The target is a DUF2383 domain-containing protein from Flavobacteriaceae.

Target sequence: MRNTEQINKQLNRLLSVNFKAEKAFLDVIDNVESTVIKNFLRVSGYERKQFIKALDLAIRQKGGTPTYPDSIVPTPNKKSSKLRHIIAKNNKLKILTEIGKMQVTDIEKYQKVLNNVEFPEQLESALKKQKDTIVNSLYGIEVHKDLFARRLAIS

Starting binder: MSEFNKILEEAAKEFKKLVKKSGGSSPIIFLLDEAKDEGDDLSDEVRDVLKEAIDDSGLDEFVDDFDLDDLFDFFFN

The two are predicted to dock like this:
């Protein structure tokens, strides 16, 4: 059915979004000095991996074939290179801002997918939950940036 | 209660609501780090809300893998 094909196409787009995000986060961890940012990237990467697993299963259950982006990314990856460059300058606020921008981009991609196709109720709920998890990560970044800026102003 | 405790309390309560809704773990990392920086000045209410958020998020599954021992010792010891 054409609707099932469109659903699987959109699920594969989200699979690609999360695969690229996980790789970008994990590719830069060793270059980050901040322990709190390292831990955030590790946990975020794990959460993206869980999203990928759920998307893979949903595609297979609907008779589709999960499509992963080329796992061999030219070195350096454009997202990883931009983030690595900012990390090398060792500016915590700029690092947090760039990670936040990556999250915003992925939230927008989720919203676009959810607006363009009507998913079965259970699947739609799962996708909204994945998006909301990314939204929550952005909230945590913004709170941390605010507190860090306030501590600098006091010191 | 310090200005930071008030901000942390508001953020922790909001994050606790968000965790129940979506179940994410990554944002709590930043809140735990800020709470640890407050040390003994951290209010018991903020500490308790964060402990609940840790439990609800499943972050405790990551302790050994993600070098979170010091954060967990601060909250649970």
């Amino acid at each position: 059915m054409r609707n099932t094909e469109q659903i699987n196409k959109q699920l594969n787009r989200l699979l690609s979004v999360n695969f690229k995000a996980e790789k970008a986060f994990l590719d830069v961890i060793d270059n980050v000095e901040s322990t709190v940012i390292k831990n955030f990237l590790r946990v975020s990467g794990y959460e993206r991996k869980q999203f990928i697993k759920a998307l893979d299963l949903a595609i297979r259950q609907k008779g589709g074939t999960p499509t992963y982006p080329d796992s061999i990314v030219p070195t350096p990856n454009k997202k990883s290179s931009k983030l690595r460059h900012i990390i090398a300058k060792n500016n915590k606020l700029k690092i947090l801002t760039e990670i936040g921008k990556m999250q915003v981009t992925d939230i927008e991609k989720y919203q676009k997918v959810l607006n363009n196709v009507e998913f079965p109720e259970q699947l739609e709920s799962a996708l909204k939950k994945q998006k909301d998890t990314i939204v929550n990560s952005l909230y945590g970044i913004e709170v941390h940036k605010d507190l860090f800026a306030r501590r600098l102003a006091i010191s | 209660m310090s200005e930071f405790n008030k901000i942390l309390e508001e953020a922790a309560k909001e994050f606790k609501k968000l965790v129940k809704k979506s179940g994410g773990s990554s944002p709590i990392i930043f809140l735990l780090d800020e709470a640890k920086d407050e040390g003994d000045d951290l209010s018991d209410e903020v500490r308790d809300v964060l402990k609940e958020a840790i439990d609800d998020s499943g972050l405790d599954e990551f302790v050994d893998d993600f070098d979170l021992d010091d954060l967990f010792d601060f909250f649970f010891n």

None of these binders has been made or tested, so every structure and every effect on binding is a prediction.

The first trial is L68F, at a leucine in the binder's fifth helix that rests against the target's N39. The change leaves predicted binding level with the starting design, which remains the template, the design that each new change is made on. The phenylalanine reaches target V43 as well as N39, but the binder's F66 loses its hold on V43 and Y46, so the gain and loss may cancel.

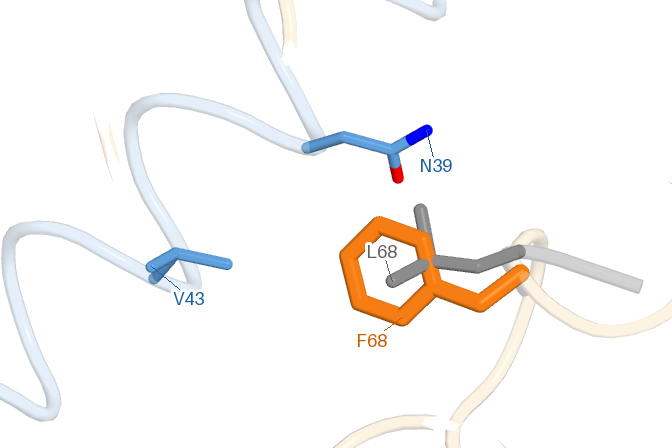
L68F beside target N39 and V43, with the old side chain in gray, the new one in orange and target residues in blue. In every panel, a dashed line is a polar contact in that particular model; the discussion ignores those that don't recur across predictions.

Next come S22A and F66D. In helix 1, S22 touches target D132 and hydrogen-bonds to N136, while F66 in helix 4 lies against target R42, V43 and Y46. Modelled binding stays where it was, and neither change is kept. A22 still meets D132 and makes a backbone hydrogen bond to target T133, but D66 finds no lasting partner. The ring at 66 appears dispensable here.

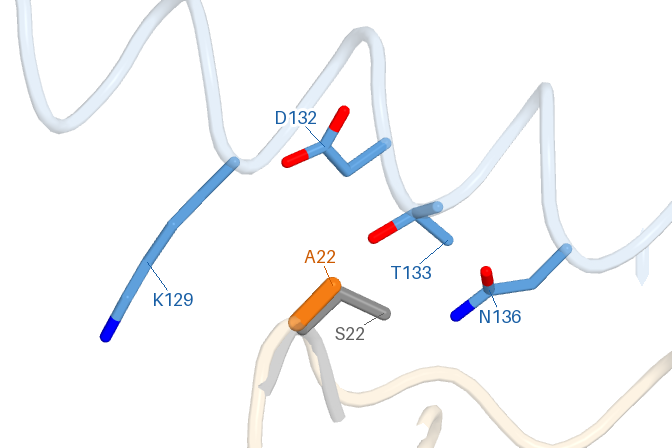
S22A near target K129, D132, T133 and N136.

K21R alters a helix 1 lysine that grazes target K129, and F62V shrinks a helix 4 residue lying against target Y46. Together they leave the computed stability of the complex about the same, so the template stands. R21 still only brushes K129 and V62 still reaches Y46, though binder L31 loses contact with target V43. A smaller hydrophobic group seems sufficient at 62.

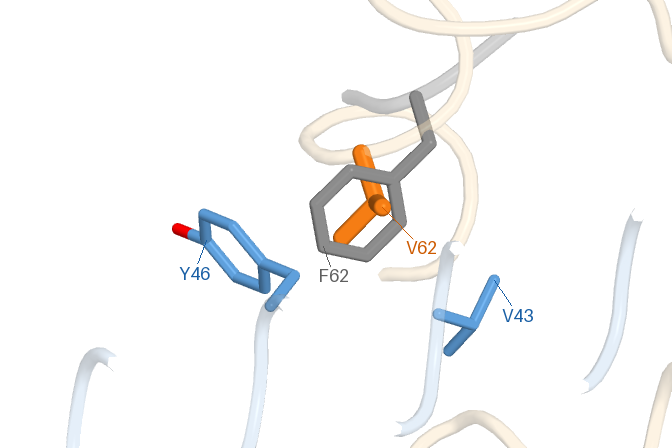
F62V with target V43 and Y46.

F30A and D33L both fall in helix 2. F30 sits among target V36, F40, L96, G140, I141 and H144, and D33 leans on V36. By the model's reckoning, this variant is a far weaker binder than the template. It cannot be placed reliably on the target. Emptying a largely hydrophobic pocket is the likely cause, although D33L may contribute.

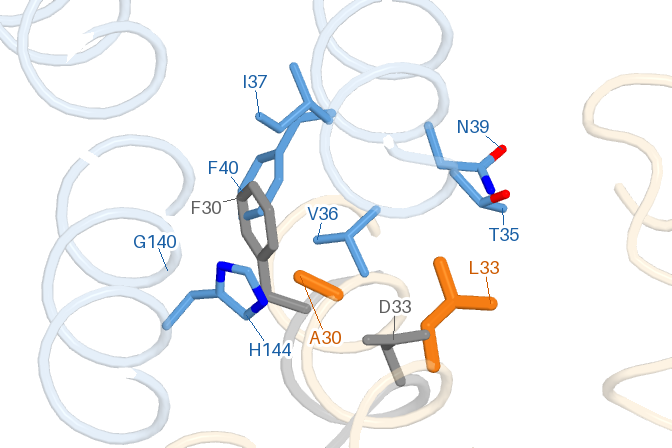
F30A and D33L, with target residues including V36, F40, G140 and H144.

E3I replaces a helix 1 glutamate that forms a salt bridge with target R150. With this change, predicted binding holds steady, and the template keeps E3. The isoleucine only skims R150. The charge pair apparently adds little, as is common for salt bridges exposed to water.

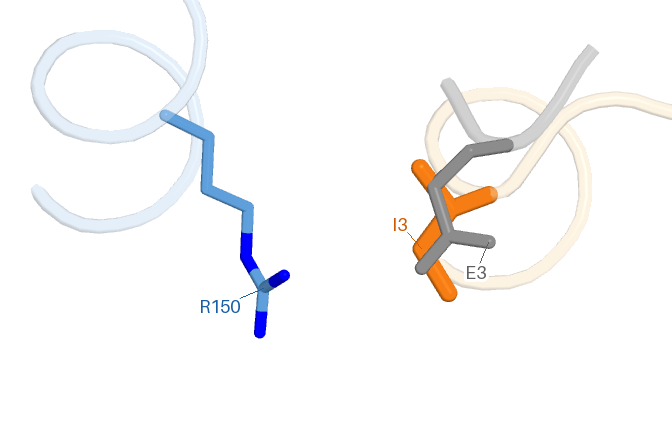
E3I next to target R150.

F62M swaps the ring beside target Y46 for a flexible hydrophobic chain. Computed binding is flat against the template, and the change is set aside. Methionine touches both Y46 and V43 on the target, but the wider reach brings no evident benefit.

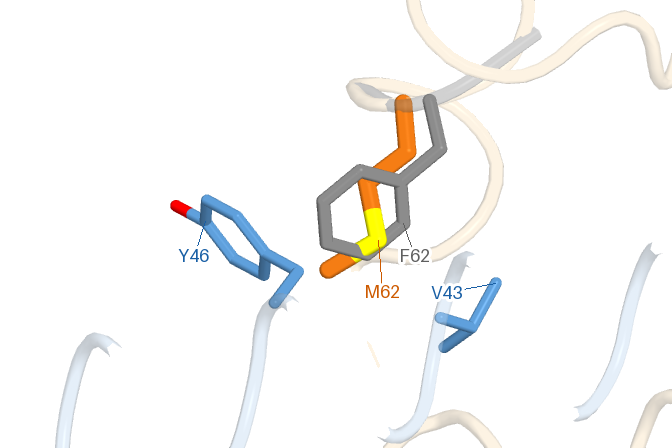
F62M alongside target V43 and Y46.

D67N removes the charge from a binder loop residue that has only glancing contact with target N39 and R42. Binding is expected to stay where it was, so D67 remains. The asparagine is just as loosely engaged, suggesting that the aspartate gains little from the nearby arginine.

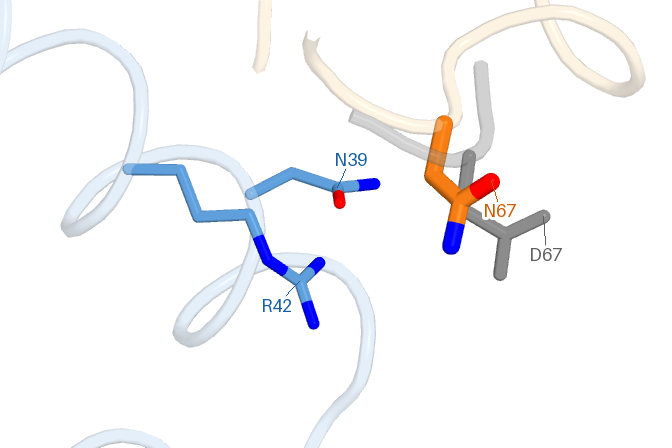
D67N near target N39 and R42.

The next trial combines L8I, E34R and E38Q. L8, in helix 1, contacts target L147. In helix 2, E34 hydrogen-bonds to target H144 and lies against H144 and L147, and both E34 and E38 form salt bridges with target R151. The combination is predicted to destabilize the complex, and no dependable binding arrangement emerges. Removing both negative charges and putting a positive one near R151 is a plausible cause, though the changes are not tried separately.

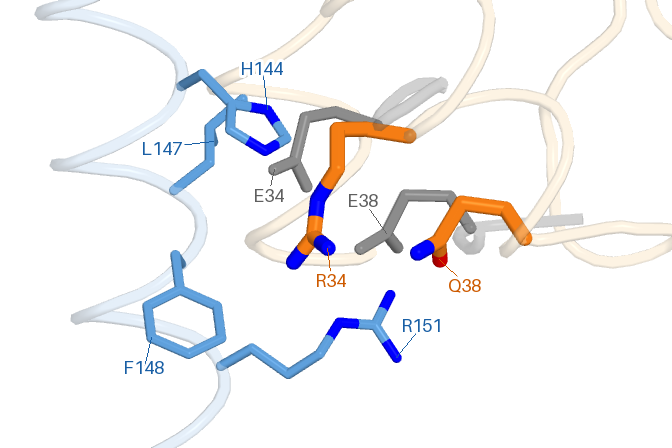
E34R and E38Q with target H144, L147, F148 and R151.

I29T and F66Q make two hydrophobic positions polar. I29, in helix 2, touches target N39 and V43, and F66 covers target R42, V43 and Y46. The model rates this variant a far weaker binder than the template and gives it no trustworthy position on the target. Since 66 tolerates aspartate in an earlier trial, suspicion falls on I29T, which probably removes useful nonpolar surface next to the binder's F30.

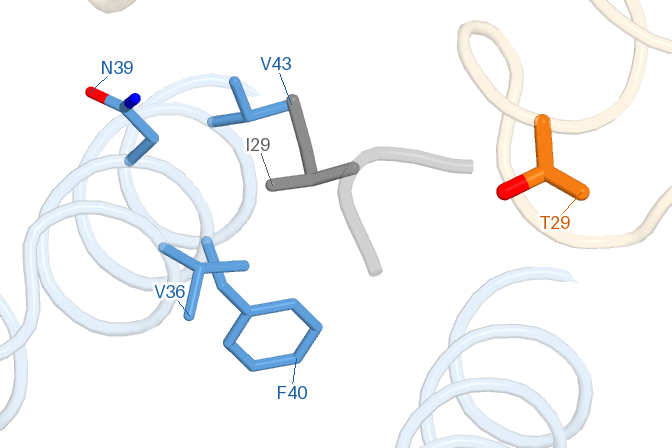
I29T laid onto the template's pose, near target V36, N39, F40 and V43.

L18R comes paired with F75L. In helix 1, L18 rests on target N136, while F75 in helix 5 has no regular contact with the target. With these changes, predicted binding improves, and the variant becomes the template. R18 hydrogen-bonds to N136 and extends along target Y139, while L75 stays out of the interface. Elsewhere, binder I29 gains target V36, binder L31 loses V43 and binder F66 loses Y46. Arginine's long stem and polar tip seem suited to an aromatic ring beside an amide, though this trial alone cannot apportion the credit.

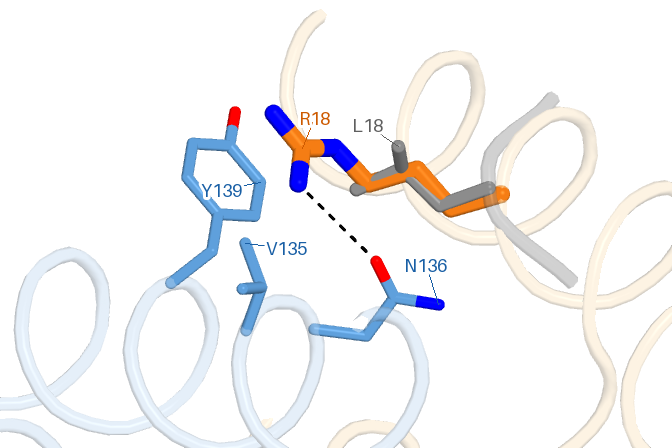
L18R beside target V135, N136 and Y139.

S26W puts a bulky ring in helix 2, where the serine nestles against target F40, V43 and S44 and hydrogen-bonds to E47 through both side chain and backbone. Modelled binding is sharply down from the template. Tryptophan touches V43 and E47 and retains the backbone bond, but gives up F40, S44 and the side-chain bond. Binder S22, S25 and P27 lose contacts too, which suggests that the ring is too large and pries this stretch away.

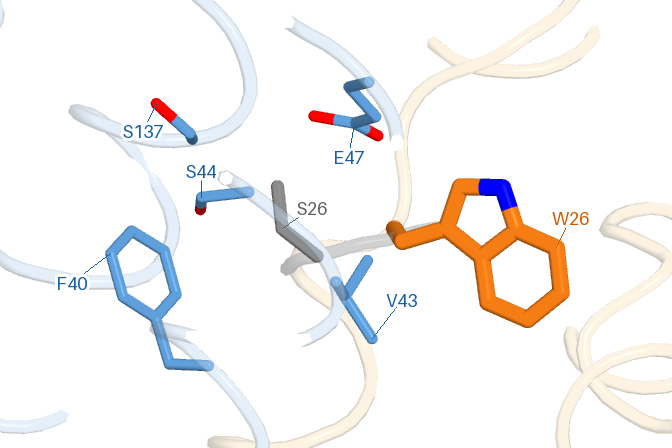
S26W among target F40, V43, S44, E47 and S137.

F30H changes only the phenylalanine in the pocket around target F40, L96 and I141. Here predicted binding gets much worse, and the model cannot settle on a bound arrangement. Histidine is aromatic but smaller and more polar, so the pocket probably needs hydrophobic bulk. That reading also fits the earlier variant containing F30A.

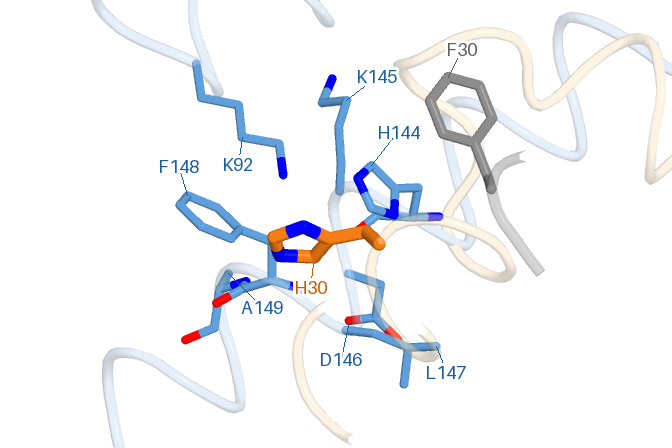
F30H laid onto the template's pose, with target residues including K92, H144, L147 and F148.

F15M replaces a helix 1 residue that only just reaches target Y139. The change stabilizes the computed complex and joins the template. Methionine sits properly against Y139, perhaps because its flexible chain can adopt a shape that the rigid ring cannot. Binder F66 also recovers its contact with target Y46, while binder I29 lets go of V36.

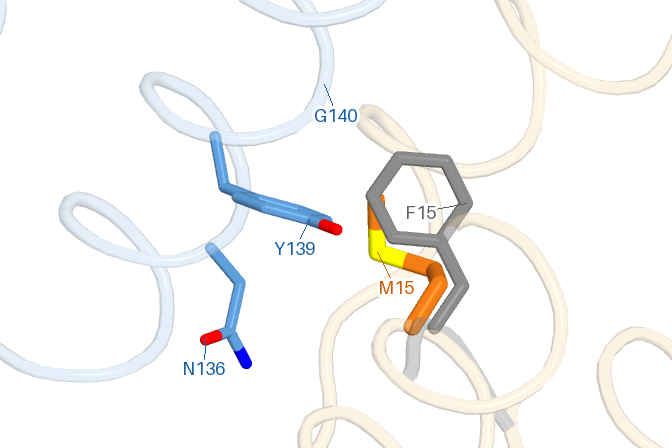
F15M near target N136, Y139 and G140.

L8A and L71F alter leucines on the fringe of the current interface: L8 brushes target L147, and L71, in helix 5, brushes target N39. By the model's reckoning, the variant is a far weaker binder than the template. Neither new residue holds a contact with the target, and target V43 gains binder M15 while losing S26. These small shifts do not explain so large a drop. One possibility is that the leucines support the binder's own fold.

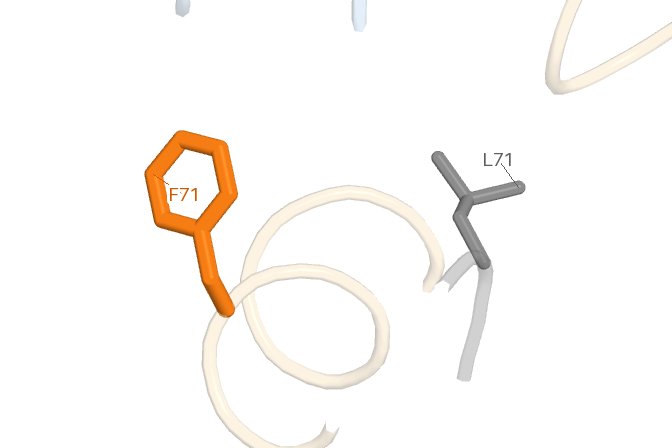
L71F with the template laid onto the variant's pose, and no target residue near enough to draw.

A11E and F66L follow. A11, in helix 1, touches target V43's counterpart across the site, V143, and F66 lies on target R42, V43 and Y46. With this pair, expected binding holds steady, and the template is unchanged. E11 keeps V143 and hydrogen-bonds to target Y139, while L66 keeps V43 and Y46 but not R42. Binder E34 adds a backbone hydrogen bond with target R151, and binder I7 loses L147. The trades may simply balance.

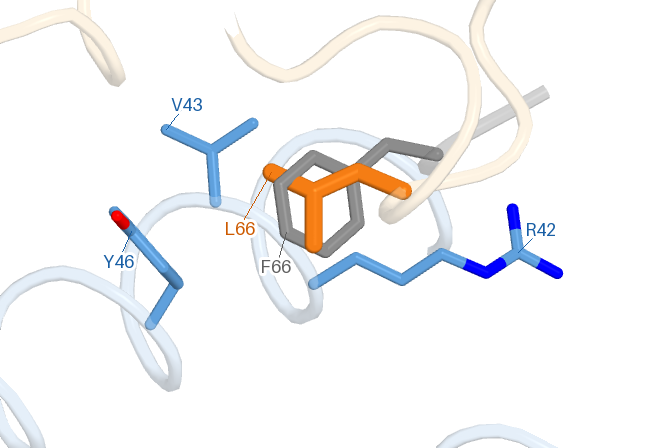
F66L with target R42, V43 and Y46.

R18L and P27T both border target N136. R18 lies along N136 and Y139, with a backbone hydrogen bond to N136, and P27 in helix 2 touches N136 and S137. Predicted binding is down compared with the template. L18 retains those contacts, whereas T27 hydrogen-bonds to the backbone of N136 but loses S137, and binder L8 settles against target L147. The cost could come from losing arginine's polar tip, proline's rigidity or both.

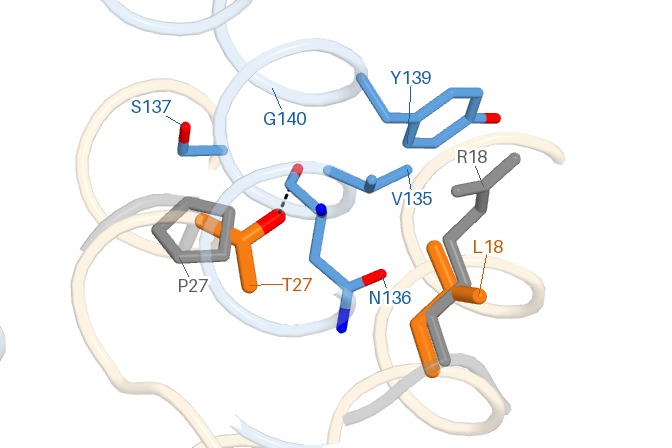
P27T and R18L around target N136, S137 and Y139.

F4R, A11K and F62I arrive together. In helix 1, F4 rests on target L147 and R151 and A11 on target V143, while F62 meets target Y46. Modelled binding gets better, and all three enter the template. R4 merely grazes R151, K11 keeps V143, and I62 spans target V43 and Y46. Binder P27 also gains target T133, and binder F30 gains target I37. Helix 2 may be seating more snugly, but no single change can claim the gain, and methionine at 62 makes the same contacts as isoleucine without helping.

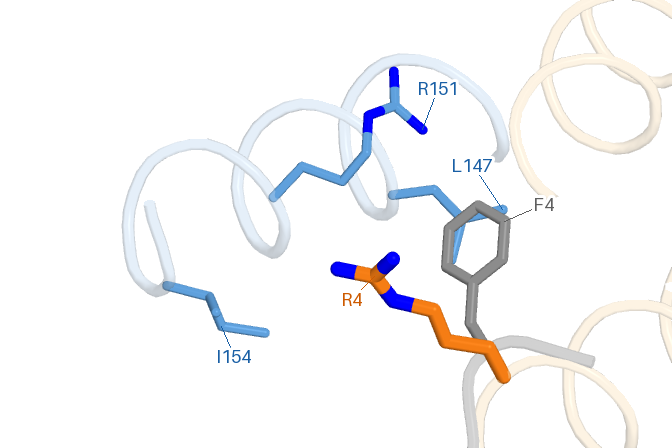
F4R near target L147, R151 and I154.

R18L is now tried alone. In this template, the arginine lies against target N136 and Y139 and makes both side-chain and backbone hydrogen bonds to N136. The change greatly destabilizes the predicted complex. Leucine keeps Y139 and the backbone bond but cannot make the side-chain bond. Binder S22 also loses its bond to N136, and P27 and F30 lose their newly gained contacts, although S22 and G23 pick up others. This supports arginine's polar tip as a source of the earlier gain with L18R and the loss when R18L accompanies P27T.

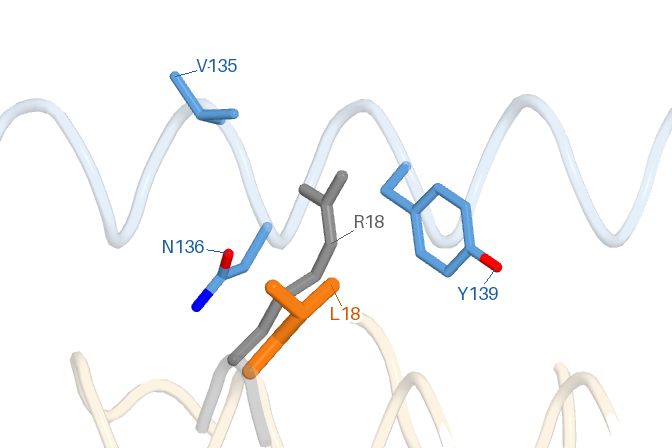
R18L beside target V135, N136 and Y139.

The best design carries F4R, A11K, F15M, L18R, F62I and F75L. It is predicted to bind far better than the starting design, with a confidently modelled interface.

Final binder: MSERNKILEEKAKEMKKRVKKSGGSSPIIFLLDEAKDEGDDLSDEVRDVLKEAIDDSGLDEIVDDFDLDDLFDFLFN

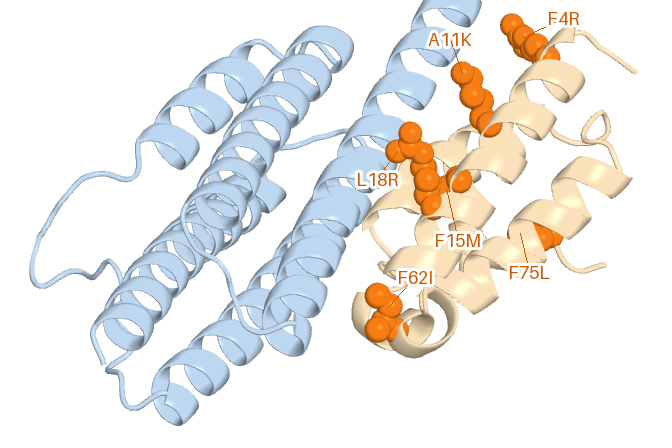
The whole final complex, with the target in pale blue, the binder in pale orange and side chains that differ from the start as orange spheres.

Against this target, the predictions favor a binder anchored by helix 2. Position 30 wants a large hydrophobic ring for the pocket around target F40, L96 and I141, and position 26 a small residue that can hydrogen-bond to target E47. Proline at 27, isoleucine at 29 and glutamate at 34, facing target H144 and R151, also look worth keeping, though that evidence comes from combined changes.

On helix 1, the predictions favor arginine at 18 to bond with target N136, and methionine at 15 to lie against target Y139. Other binder positions allow more freedom. Position 62 accepts several hydrophobic side chains beside target Y46, position 11 accepts either charge, and 3, 66, 67 and 68 each tolerate substitution.

The changes to avoid, by these predictions, are bulk at 26, a smaller or more polar residue at 30, and leucine at 18. A polar residue at 29, a positive charge at 34 and replacing the leucines at 8 and 71 together also look risky, even though those leucines hardly meet the target.